A tryptophan sits on a strand of the target, a YokE-like PH domain-containing protein from Bacillales, and both chains of an antibody Fv close around it. The site continues across neighboring strands and onto a helix bearing acidic and basic side chains. Every structure and binding outcome described here is a computer prediction, not a measurement.

Target sequence: MKVIAEQPYVKVQQQIEVTGKHYVEEDRTLYLYSDRILSKYHEFPIEIVWDISYRPVGPRGGLLYLHTNRGVNVYTVKESPERFIEAFREIIK

Starting Fv: VH: QVQLVQSGAEVKKPGASVKVSCKAFGYTFTKYTMHWVRQAPGQGLEWVGWIKPKSGVTNYAQKFQGRVTMTRDTSISTAYMELSRLRSDDTAVYYCARRGRYSLSLDIWGQGTMVTVSS VL: DIQMTQSPSSVSASVGDRVTIACRASESIDFVLNWYQQRPGKAPQLLIYAADKLASGVPSRFSGSGSGTDFTLTINSLQPEDFATYYCQQLRSLPFTFGGGTKLEIK

Computed backbone of the complex, before any changes:
């Protein structure tokens, strides 16, 4: 299965170490395939995704919303997701 | 200039059907979802549904399911909303509204079409 | 369905006043809320999308705030053209529901 588009996103995670708890950003990627969208822990068949939208925050990135029949998933992006959204729309027509 | 131009006012009897048109100008019609929203006289706004013009895929509010049909003709950049089995409480102004390309916003609205249902 | 409750239903104010309009969702809608202005006899016009983003051409005296369930539209230094009805709308979940509206009248 060929990756059609990618969208980097970040996840803030809590890490617990000997010195205490800390917060780090983990770099992750959404992958668009002809039949699905994959994140690190979730798979979304294309047929359940009725839309992708984004809310800008600052000059470059913001919040990407994946609108599905199972609810909305929110991803923090540091770069505009417009190319990813356009690729998605070419699949669903 | 981007705009949506709707068909003229309609007067109908109960039990009839009405078909309202919404012609798009100044943008690529097939790239933007079209919404329909109605407003009864002196009342608030009520979402009816949307159509994706390229595919023809629709979603209707449950209240209108079975009575509303949304279609389009991409060759003339025109969306349509047909409401059947009209009742007096369907009297309203019906608006088409374009959804923004990347944000969930209704950024361009038609001028509205008054539909009056009276015996 | 997500229910949107606006308050107040109407407000009287003078040119130059600051006005605040509230909108509450029956469940969290994150930031997926729009504000529209409807002048008498006209179609609605988008003012604010995504809770706090000004639509193109909207004067900076308009601002939005809030997230989750509680949202506010603020108009600073009212102008004569601002006397209209204001609606919020959630777009988090289908069906996309509107608030009942707030009519802003000249005092």
């Amino acid at each position: 299965m060929k990756v059609i588009a990618e969208q980097p996103y970040v996840k803030v995670q809590q890490q617990i170490e000997v010195t205490g708890k800390h917060y780090v950003e983990e770099d992750r990627t959404l992958y668009l395939y002809s039949d699905r969208i994959l994140s690190k822990y979730h798979e979304f068949p294309i047929e359940i995704v009725w839309d992708i939208s984004y809310r800008p925050v600052g000059p470059r990135g913001g919040l990407l919303y994946l609108h599905t029949n199972r609810g909305v998933n929110v991803y923090t992006v540091k770069e505009s997701p417009e190319r990813f959204i356009e690729a998605f729309r070419e699949i669903i027509k | 200039q981007v705009q949506l131009v709707q068909s003229g006012a309609e007067v109908k009897k109960p039990g009839a059907s009405v078909k309202v048109s919404c012609k798009a100008f100044g943008y690529t019609f097939t790239k933007y979802t079209m919404h329909w929203v109605r407003q009864a006289p002196g009342q608030g706004l009520e979402w009816v549904g949307w159509i994706k013009p390229k595919s023809g895929v629709t979603n209707y509010a449950q209240k209108f399911q079975g009575r509303v049909t949304m279609t389009r003709d991409t060759s003339i950049s025109t969306a349509y909303m047909e409401l059947s089995r009209l009742r007096s409480d369907d009297t309203a102004v019906y608006y088409c509204a374009r959804r923004g390309r990347y944000s969930l916003s209704l950024d361009i609205w038609g001028q509205g079409t008054m539909v009056t249902v009276s015996s | 369905d997500i229910q949107m409750t606006q308050s107040p239903s109407s407000v009287s104010a003078s040119v130059g006043d600051r006005v605040t309009i509230a909108c509450r969702a029956s469940e969290s809608i994150d930031f997926v809320l729009n504000w529209y202005q409807q002048r008498p006899g006209k179609a609605p016009q988008l003012l604010i999308y995504a809770a706090d983003k000004l639509a193109s051409g909207v004067p900076s005296r308009f601002s939005g705030s809030g997230s989750g369930t509680d949202f506010t539209l603020t108009i600073n230094s009212l102008q004569p053209e601002d006397f209209a009805t204001y609606y919020c709308q959630q777009l988090r979940s289908l069906p996309f529901t509107f608030g009942g509206g707030t009519k802003l009248e000249i005092k």

Residues are numbered sequentially along each chain, not by an antibody scheme. Each design is compared with the baseline, the best design up to that point.

## Design 1: heavy-chain K52->R

Does heavy-chain K52->R, in CDR-H2, weaken or strengthen the association with the target? It is predicted to strengthen it.

Lysine and arginine both hydrogen-bond to the backbone of target W50, but arginine also rests against target I92. Elsewhere, heavy-chain R99 gains a hydrogen bond to the backbone of target I52. Arginine's longer reach and broad, flat tip probably let it bond and pack at once. The substitution joins the baseline.

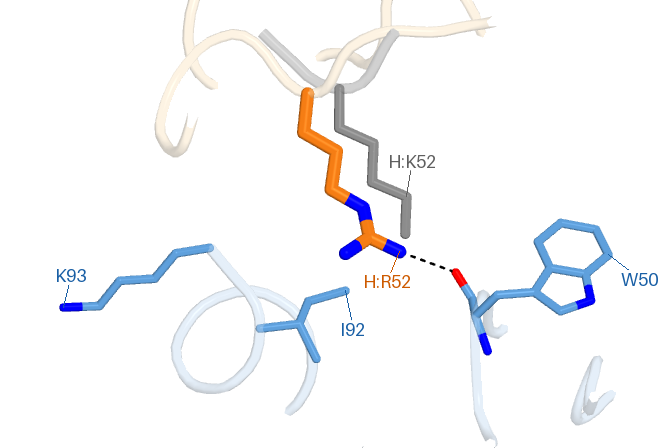
Heavy-chain K52->R near target W50, I92 and K93, with the old side chain gray, the new one orange and target residues blue. These views use one predicted model apiece and draw its polar contacts as dashes; the discussion ignores those that don't recur across predictions.

## Design 2: light-chain F31->Y/L91->Y

Does binding get worse or better with light-chain F31->Y/L91->Y? Far better, the model predicts.

In CDR-L1, Y31 lies against target R55 and L63, as phenylalanine does. In CDR-L3, L91 only grazes target W50 and H67, whereas Y91 packs against H67 and hydrogen-bonds to it through its own backbone. Heavy-chain S55 gains a backbone bond with target K93, and heavy-chain L104 meets target D51, although heavy-chain K54 now sits near the like charge of K93.

The contacts change more at position 91, but neither substitution is tested alone, so neither can take the credit. Both are carried forward.

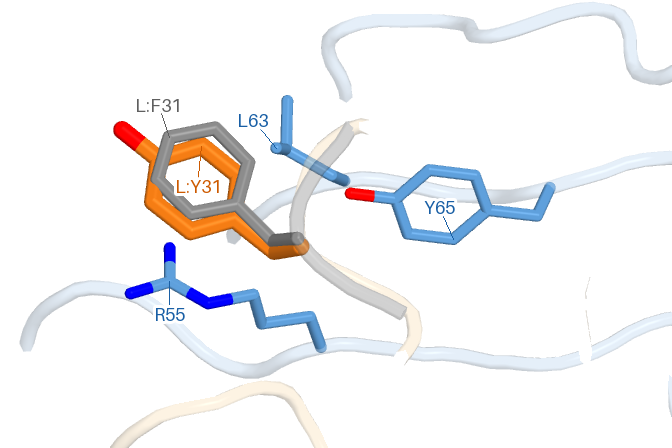
Light-chain F31->Y beside target R55, L63 and Y65.

## Design 3: light-chain Y31->D

Is light-chain Y31->D a help, a hindrance or neither? A large hindrance to predicted binding.

Aspartate forms a salt bridge with target R55 and a hydrogen bond to target Y65. However, the contact with target L63 disappears, and neighboring light-chain D30 loses its hold on Y65. The new charge pair seems a poor trade for an aromatic ring and an undisturbed neighbor. The baseline keeps Y31.

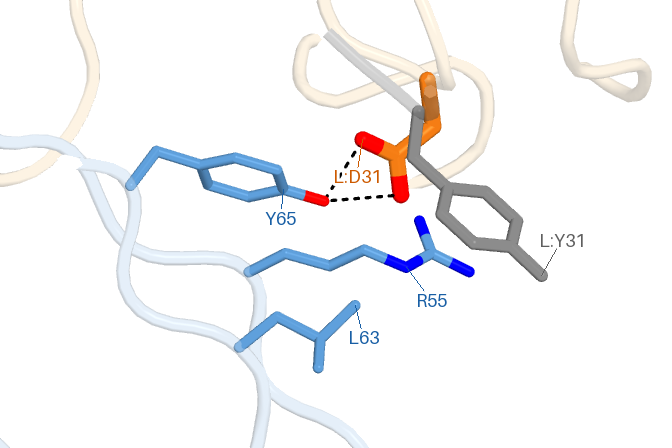
Light-chain Y31->D beside target R55, L63 and Y65.

## Design 4: heavy-chain R52->Y/light-chain Y49->W

Does heavy-chain R52->Y/light-chain Y49->W weaken or strengthen the association? It weakens it greatly in the model.

In the baseline, heavy-chain R52 engages target I92 and the backbone of target W50, while light-chain Y49, a framework residue, just brushes target P56. The variant cannot be placed reliably, so its contacts are unknown. Losing the arginine is a plausible cause, but the two effects cannot be separated. Neither substitution is kept.

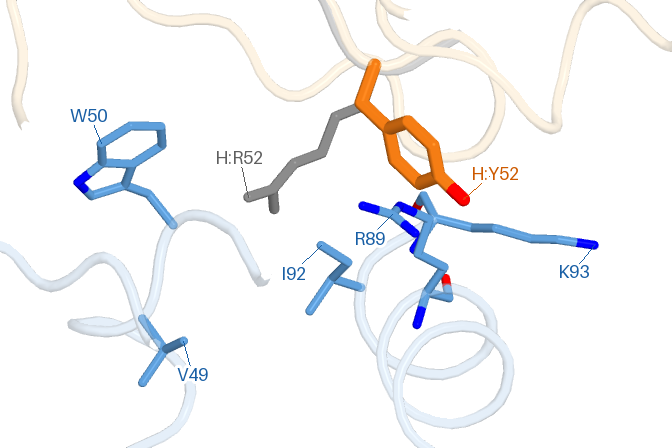
Heavy-chain R52->Y, laid onto the baseline pose, with target V49, W50, R89, I92 and K93.

## Design 5: heavy-chain R52->L

Is binding worse or better with heavy-chain R52->L? Much worse, by prediction.

The Fv adopts a different pose, in which leucine touches target E47 in place of W50 and I92. A leucine side chain cannot donate a hydrogen bond, which suggests that arginine's bond to the target backbone helps set the binder's orientation. R52 stays.

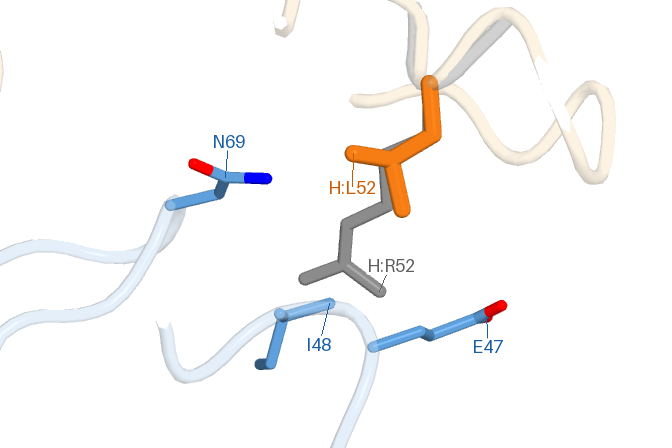
Heavy-chain R52->L, with the baseline binder laid onto the variant's pose, near target E47, I48 and N69.

## Design 6: heavy-chain S55->T/S103->G

What is the verdict on heavy-chain S55->T/S103->G: help, hindrance or neither? A major hindrance, as computed.

Baseline S55, in CDR-H2, hydrogen-bonds to the backbone of target K93, and S103, in CDR-H3, scarcely reaches target S53 and Y54. No trustworthy pose emerges for the variant. Threonine's extra methyl might crowd its loop, or glycine might loosen CDR-H3, but the contacts cannot settle this. Both serines remain.

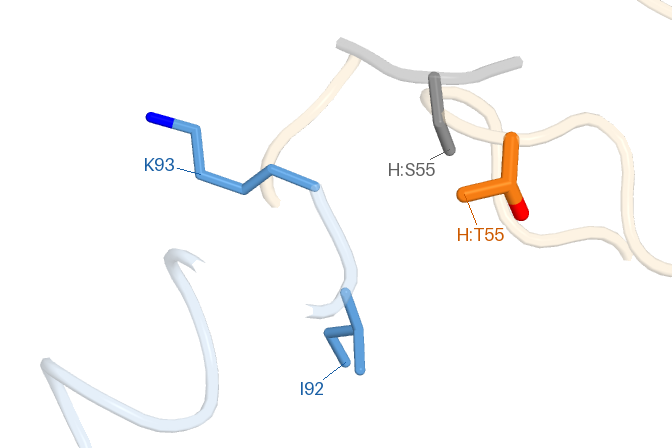
Heavy-chain S55->T near target I92 and K93.

## Design 7: light-chain L94->G

Does light-chain L94->G, in CDR-L3, loosen or tighten the association? It is expected to loosen it sharply.

Leucine joins light-chain F96 in packing against target W50. Glycine has no side chain to offer that ring, and the model finds no dependable arrangement for the complex. Lost hydrophobic cover is a likely cause, perhaps with added loop flexibility. The baseline is unchanged.

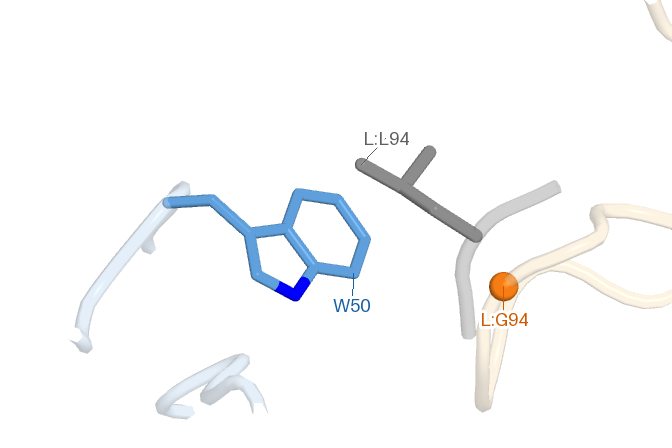
Light-chain L94->G beside target W50.

## Design 8: light-chain A50->W

Does binding get worse or better with light-chain A50->W, in CDR-L2? Most likely neither, as the prediction is about the same.

Alanine touches target R55 and bonds to it through the binder's backbone. Tryptophan keeps this, spreads over target S53, Y54 and Y65, and hydrogen-bonds to the Y54 backbone. Across the interface, heavy-chain S55 trades its hydrogen bonds to target K93 for packing, and heavy-chain K54 is no longer near that lysine's charge. Gains and losses may cancel. Alanine is retained.

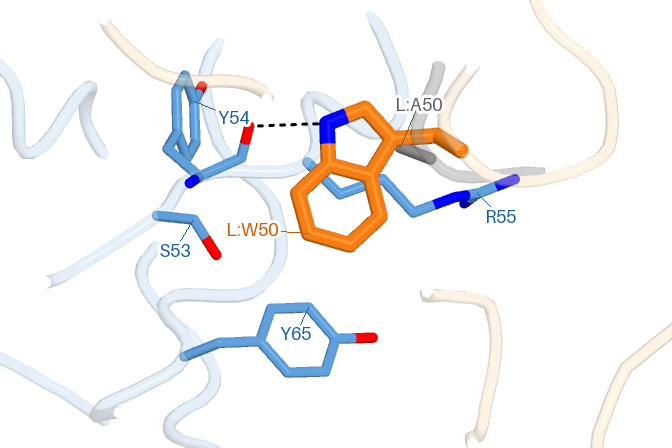
Light-chain A50->W among target S53, Y54, R55 and Y65.

## Design 9: light-chain L94->E

Would you call light-chain L94->E a help, a hindrance or neither? The model makes it a severe hindrance.

Glutamate puts a charge where leucine meets target W50, and the variant has no reliable pose. Taken with the glycine result, this suggests that simply having a side chain is insufficient and that the ring favors a nonpolar partner. L94 stays.

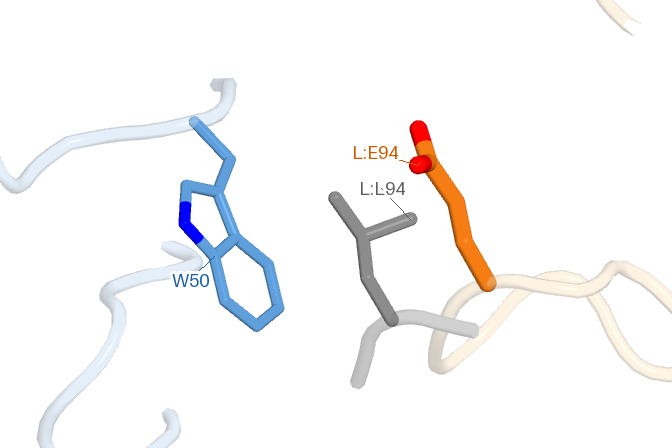
Light-chain L94->E beside target W50.

## Design 10: heavy-chain L104->W

Does heavy-chain L104->W, in CDR-H3, weaken or strengthen the association? It weakens the predicted association by a wide margin.

Leucine nestles among target W50, D51, S53 and H67. Tryptophan keeps D51 and S53 and reaches target Y54, but gives up W50 and H67. Light-chain Y91 also loses its backbone bond to H67. The larger ring apparently fits this spot poorly and disturbs the other chain as well. Leucine remains in the baseline.

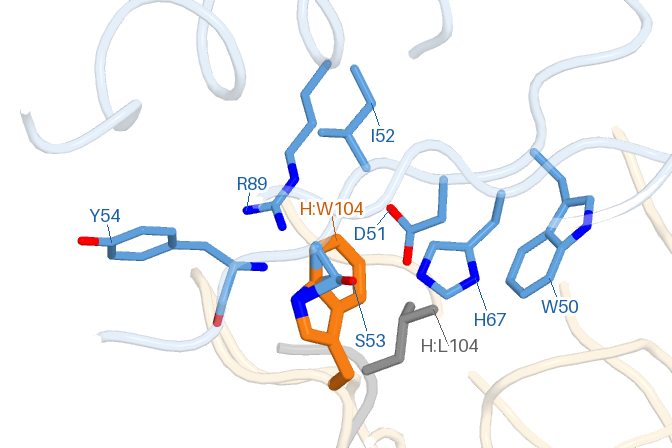
Heavy-chain L104->W among target W50, D51, I52, S53, Y54, H67 and R89.

## Design 11: heavy-chain R52->S

Can you tell whether binding gets worse or better with heavy-chain R52->S? Far worse, according to the model.

Serine can hydrogen-bond, but it is probably too short to replace arginine at the backbone of target W50 or against target I92. With the variant's placement uncertain, that remains an inference. Arginine is kept.

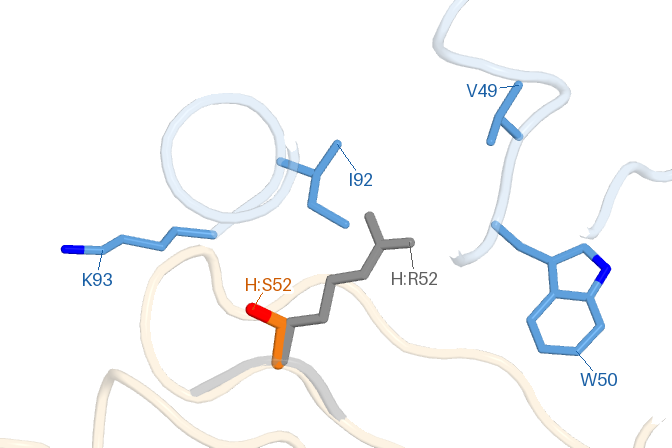
Heavy-chain R52->S, laid onto the baseline pose, with target V49, W50, I92 and K93.

## Design 12: heavy-chain R99->Q

Is heavy-chain R99->Q, in CDR-H3, a help, a hindrance or neither? A help to predicted binding.

Arginine makes a salt bridge with target D51 and bonds to the backbone of target I52, but it also presses against positively charged target R89. Glutamine keeps only a hydrogen bond to D51. Meanwhile, heavy-chain S55 loses its backbone-to-backbone bond with target K93 and gains packing there.

Relief from repulsion plausibly outweighs the lost salt bridge, so a charge is best judged against all its neighbors. Q99 enters the baseline.

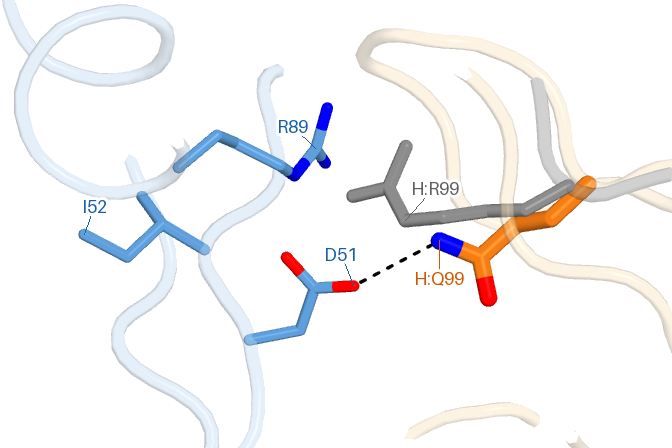
Heavy-chain R99->Q near target D51, I52 and R89.

## Design 13: light-chain K53->M

Does light-chain K53->M, in CDR-L2, weaken or strengthen the association? In the prediction it does neither appreciably.

Lysine lies against target R55 and P56 and hydrogen-bonds to the P56 backbone, at the price of putting its charge near R55. Methionine retains only the P56 packing. Here, removing a repulsion may just offset the contacts lost. The baseline keeps lysine.

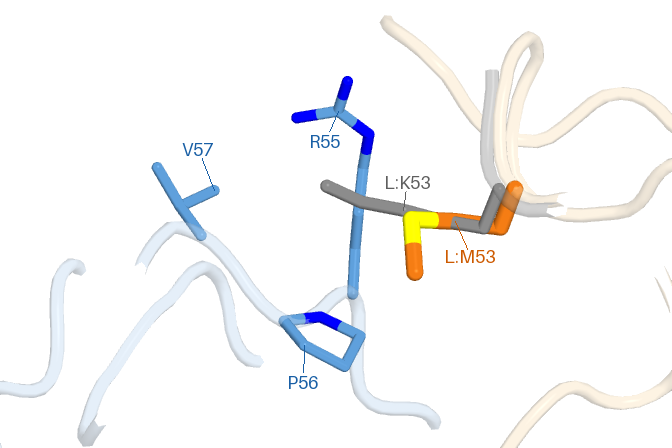
Light-chain K53->M near target R55, P56 and V57.

## Design 14: heavy-chain Y102->T

Is binding worse or better with heavy-chain Y102->T, in CDR-H3? It is computed to be about the same.

Tyrosine lies on target helix residues E82, I85 and E86 and hydrogen-bonds to E86. Threonine loses all of this but preserves the backbone-to-backbone bond with target Y54. The contacts do not explain why the loss costs so little, though the backbone pairing may be what matters. The substitution is not carried forward.

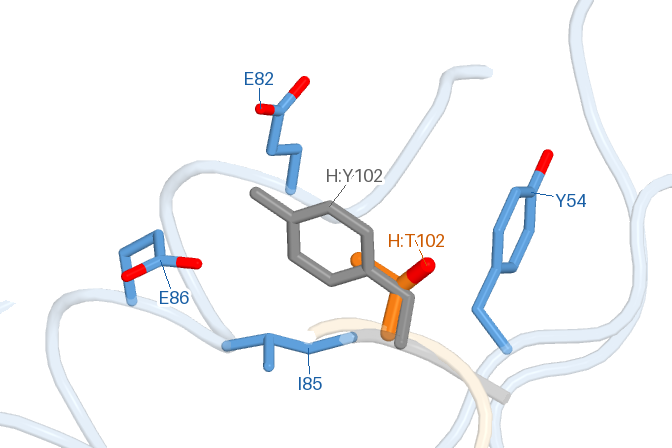
Heavy-chain Y102->T near target Y54, E82, I85 and E86.

## Design 15: heavy-chain R52->N/light-chain Y91->W

What is your verdict on heavy-chain R52->N/light-chain Y91->W: help, hindrance or neither? A large predicted hindrance.

In the current baseline, heavy-chain R52 bonds to the backbone of target W50 and lies against target I92 and K93, while light-chain Y91 holds target H67. The variant gives no credible pose. Asparagine may be too short or tryptophan too bulky, and neither can be singled out. Both are set aside.

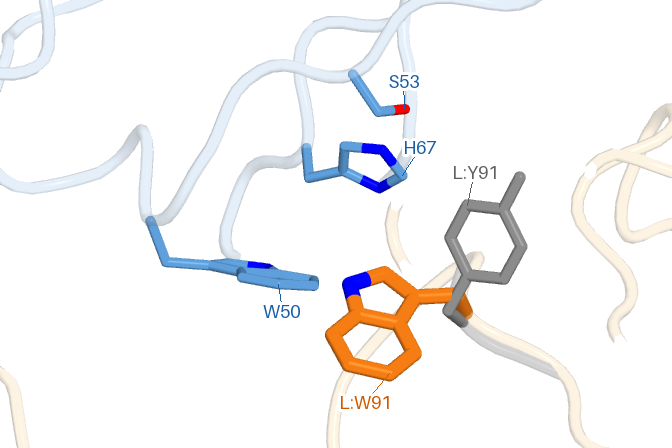
Light-chain Y91->W, laid onto the baseline pose, with target W50, S53 and H67.

## What the predictions favor

Design 12 ranks best overall, with predicted binding far better than the start and a confidently modelled interface. It carries heavy-chain K52->R/R99->Q and light-chain F31->Y/L91->Y.

Final Fv: VH: QVQLVQSGAEVKKPGASVKVSCKAFGYTFTKYTMHWVRQAPGQGLEWVGWIRPKSGVTNYAQKFQGRVTMTRDTSISTAYMELSRLRSDDTAVYYCARQGRYSLSLDIWGQGTMVTVSS VL: DIQMTQSPSSVSASVGDRVTIACRASESIDYVLNWYQQRPGKAPQLLIYAADKLASGVPSRFSGSGSGTDFTLTINSLQPEDFATYYCQQYRSLPFTFGGGTKLEIK

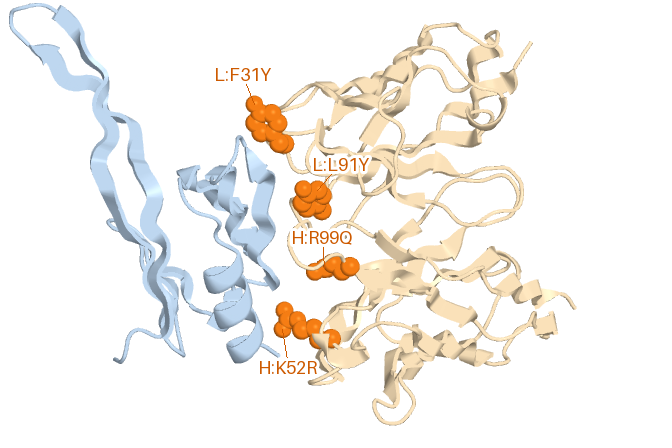
The whole final complex, with the target pale blue, the binder pale orange and side chains that differ from the start as orange spheres.

Around target W50 and H67, the predictions favor snug nonpolar packing, with leucine at light-chain 94 and heavy-chain 104. They also favor the tyrosine pair at light-chain 31 and 91, the first against target R55 and L63 and the second against H67. Heavy-chain 52 does best with arginine, a long hydrogen-bond donor that spans the target's W50 backbone and I92. At heavy-chain 99, neutral glutamine is preferred, probably because it engages target D51 without repelling target R89.

Light-chain 50 and 53 and heavy-chain 102 each tolerate the replacement tried, with no clear gain. The predictions argue against shorter, uncharged side chains at heavy-chain 52, glycine or glutamate at light-chain 94, aspartate at light-chain 31 and tryptophan's bulk at heavy-chain 104.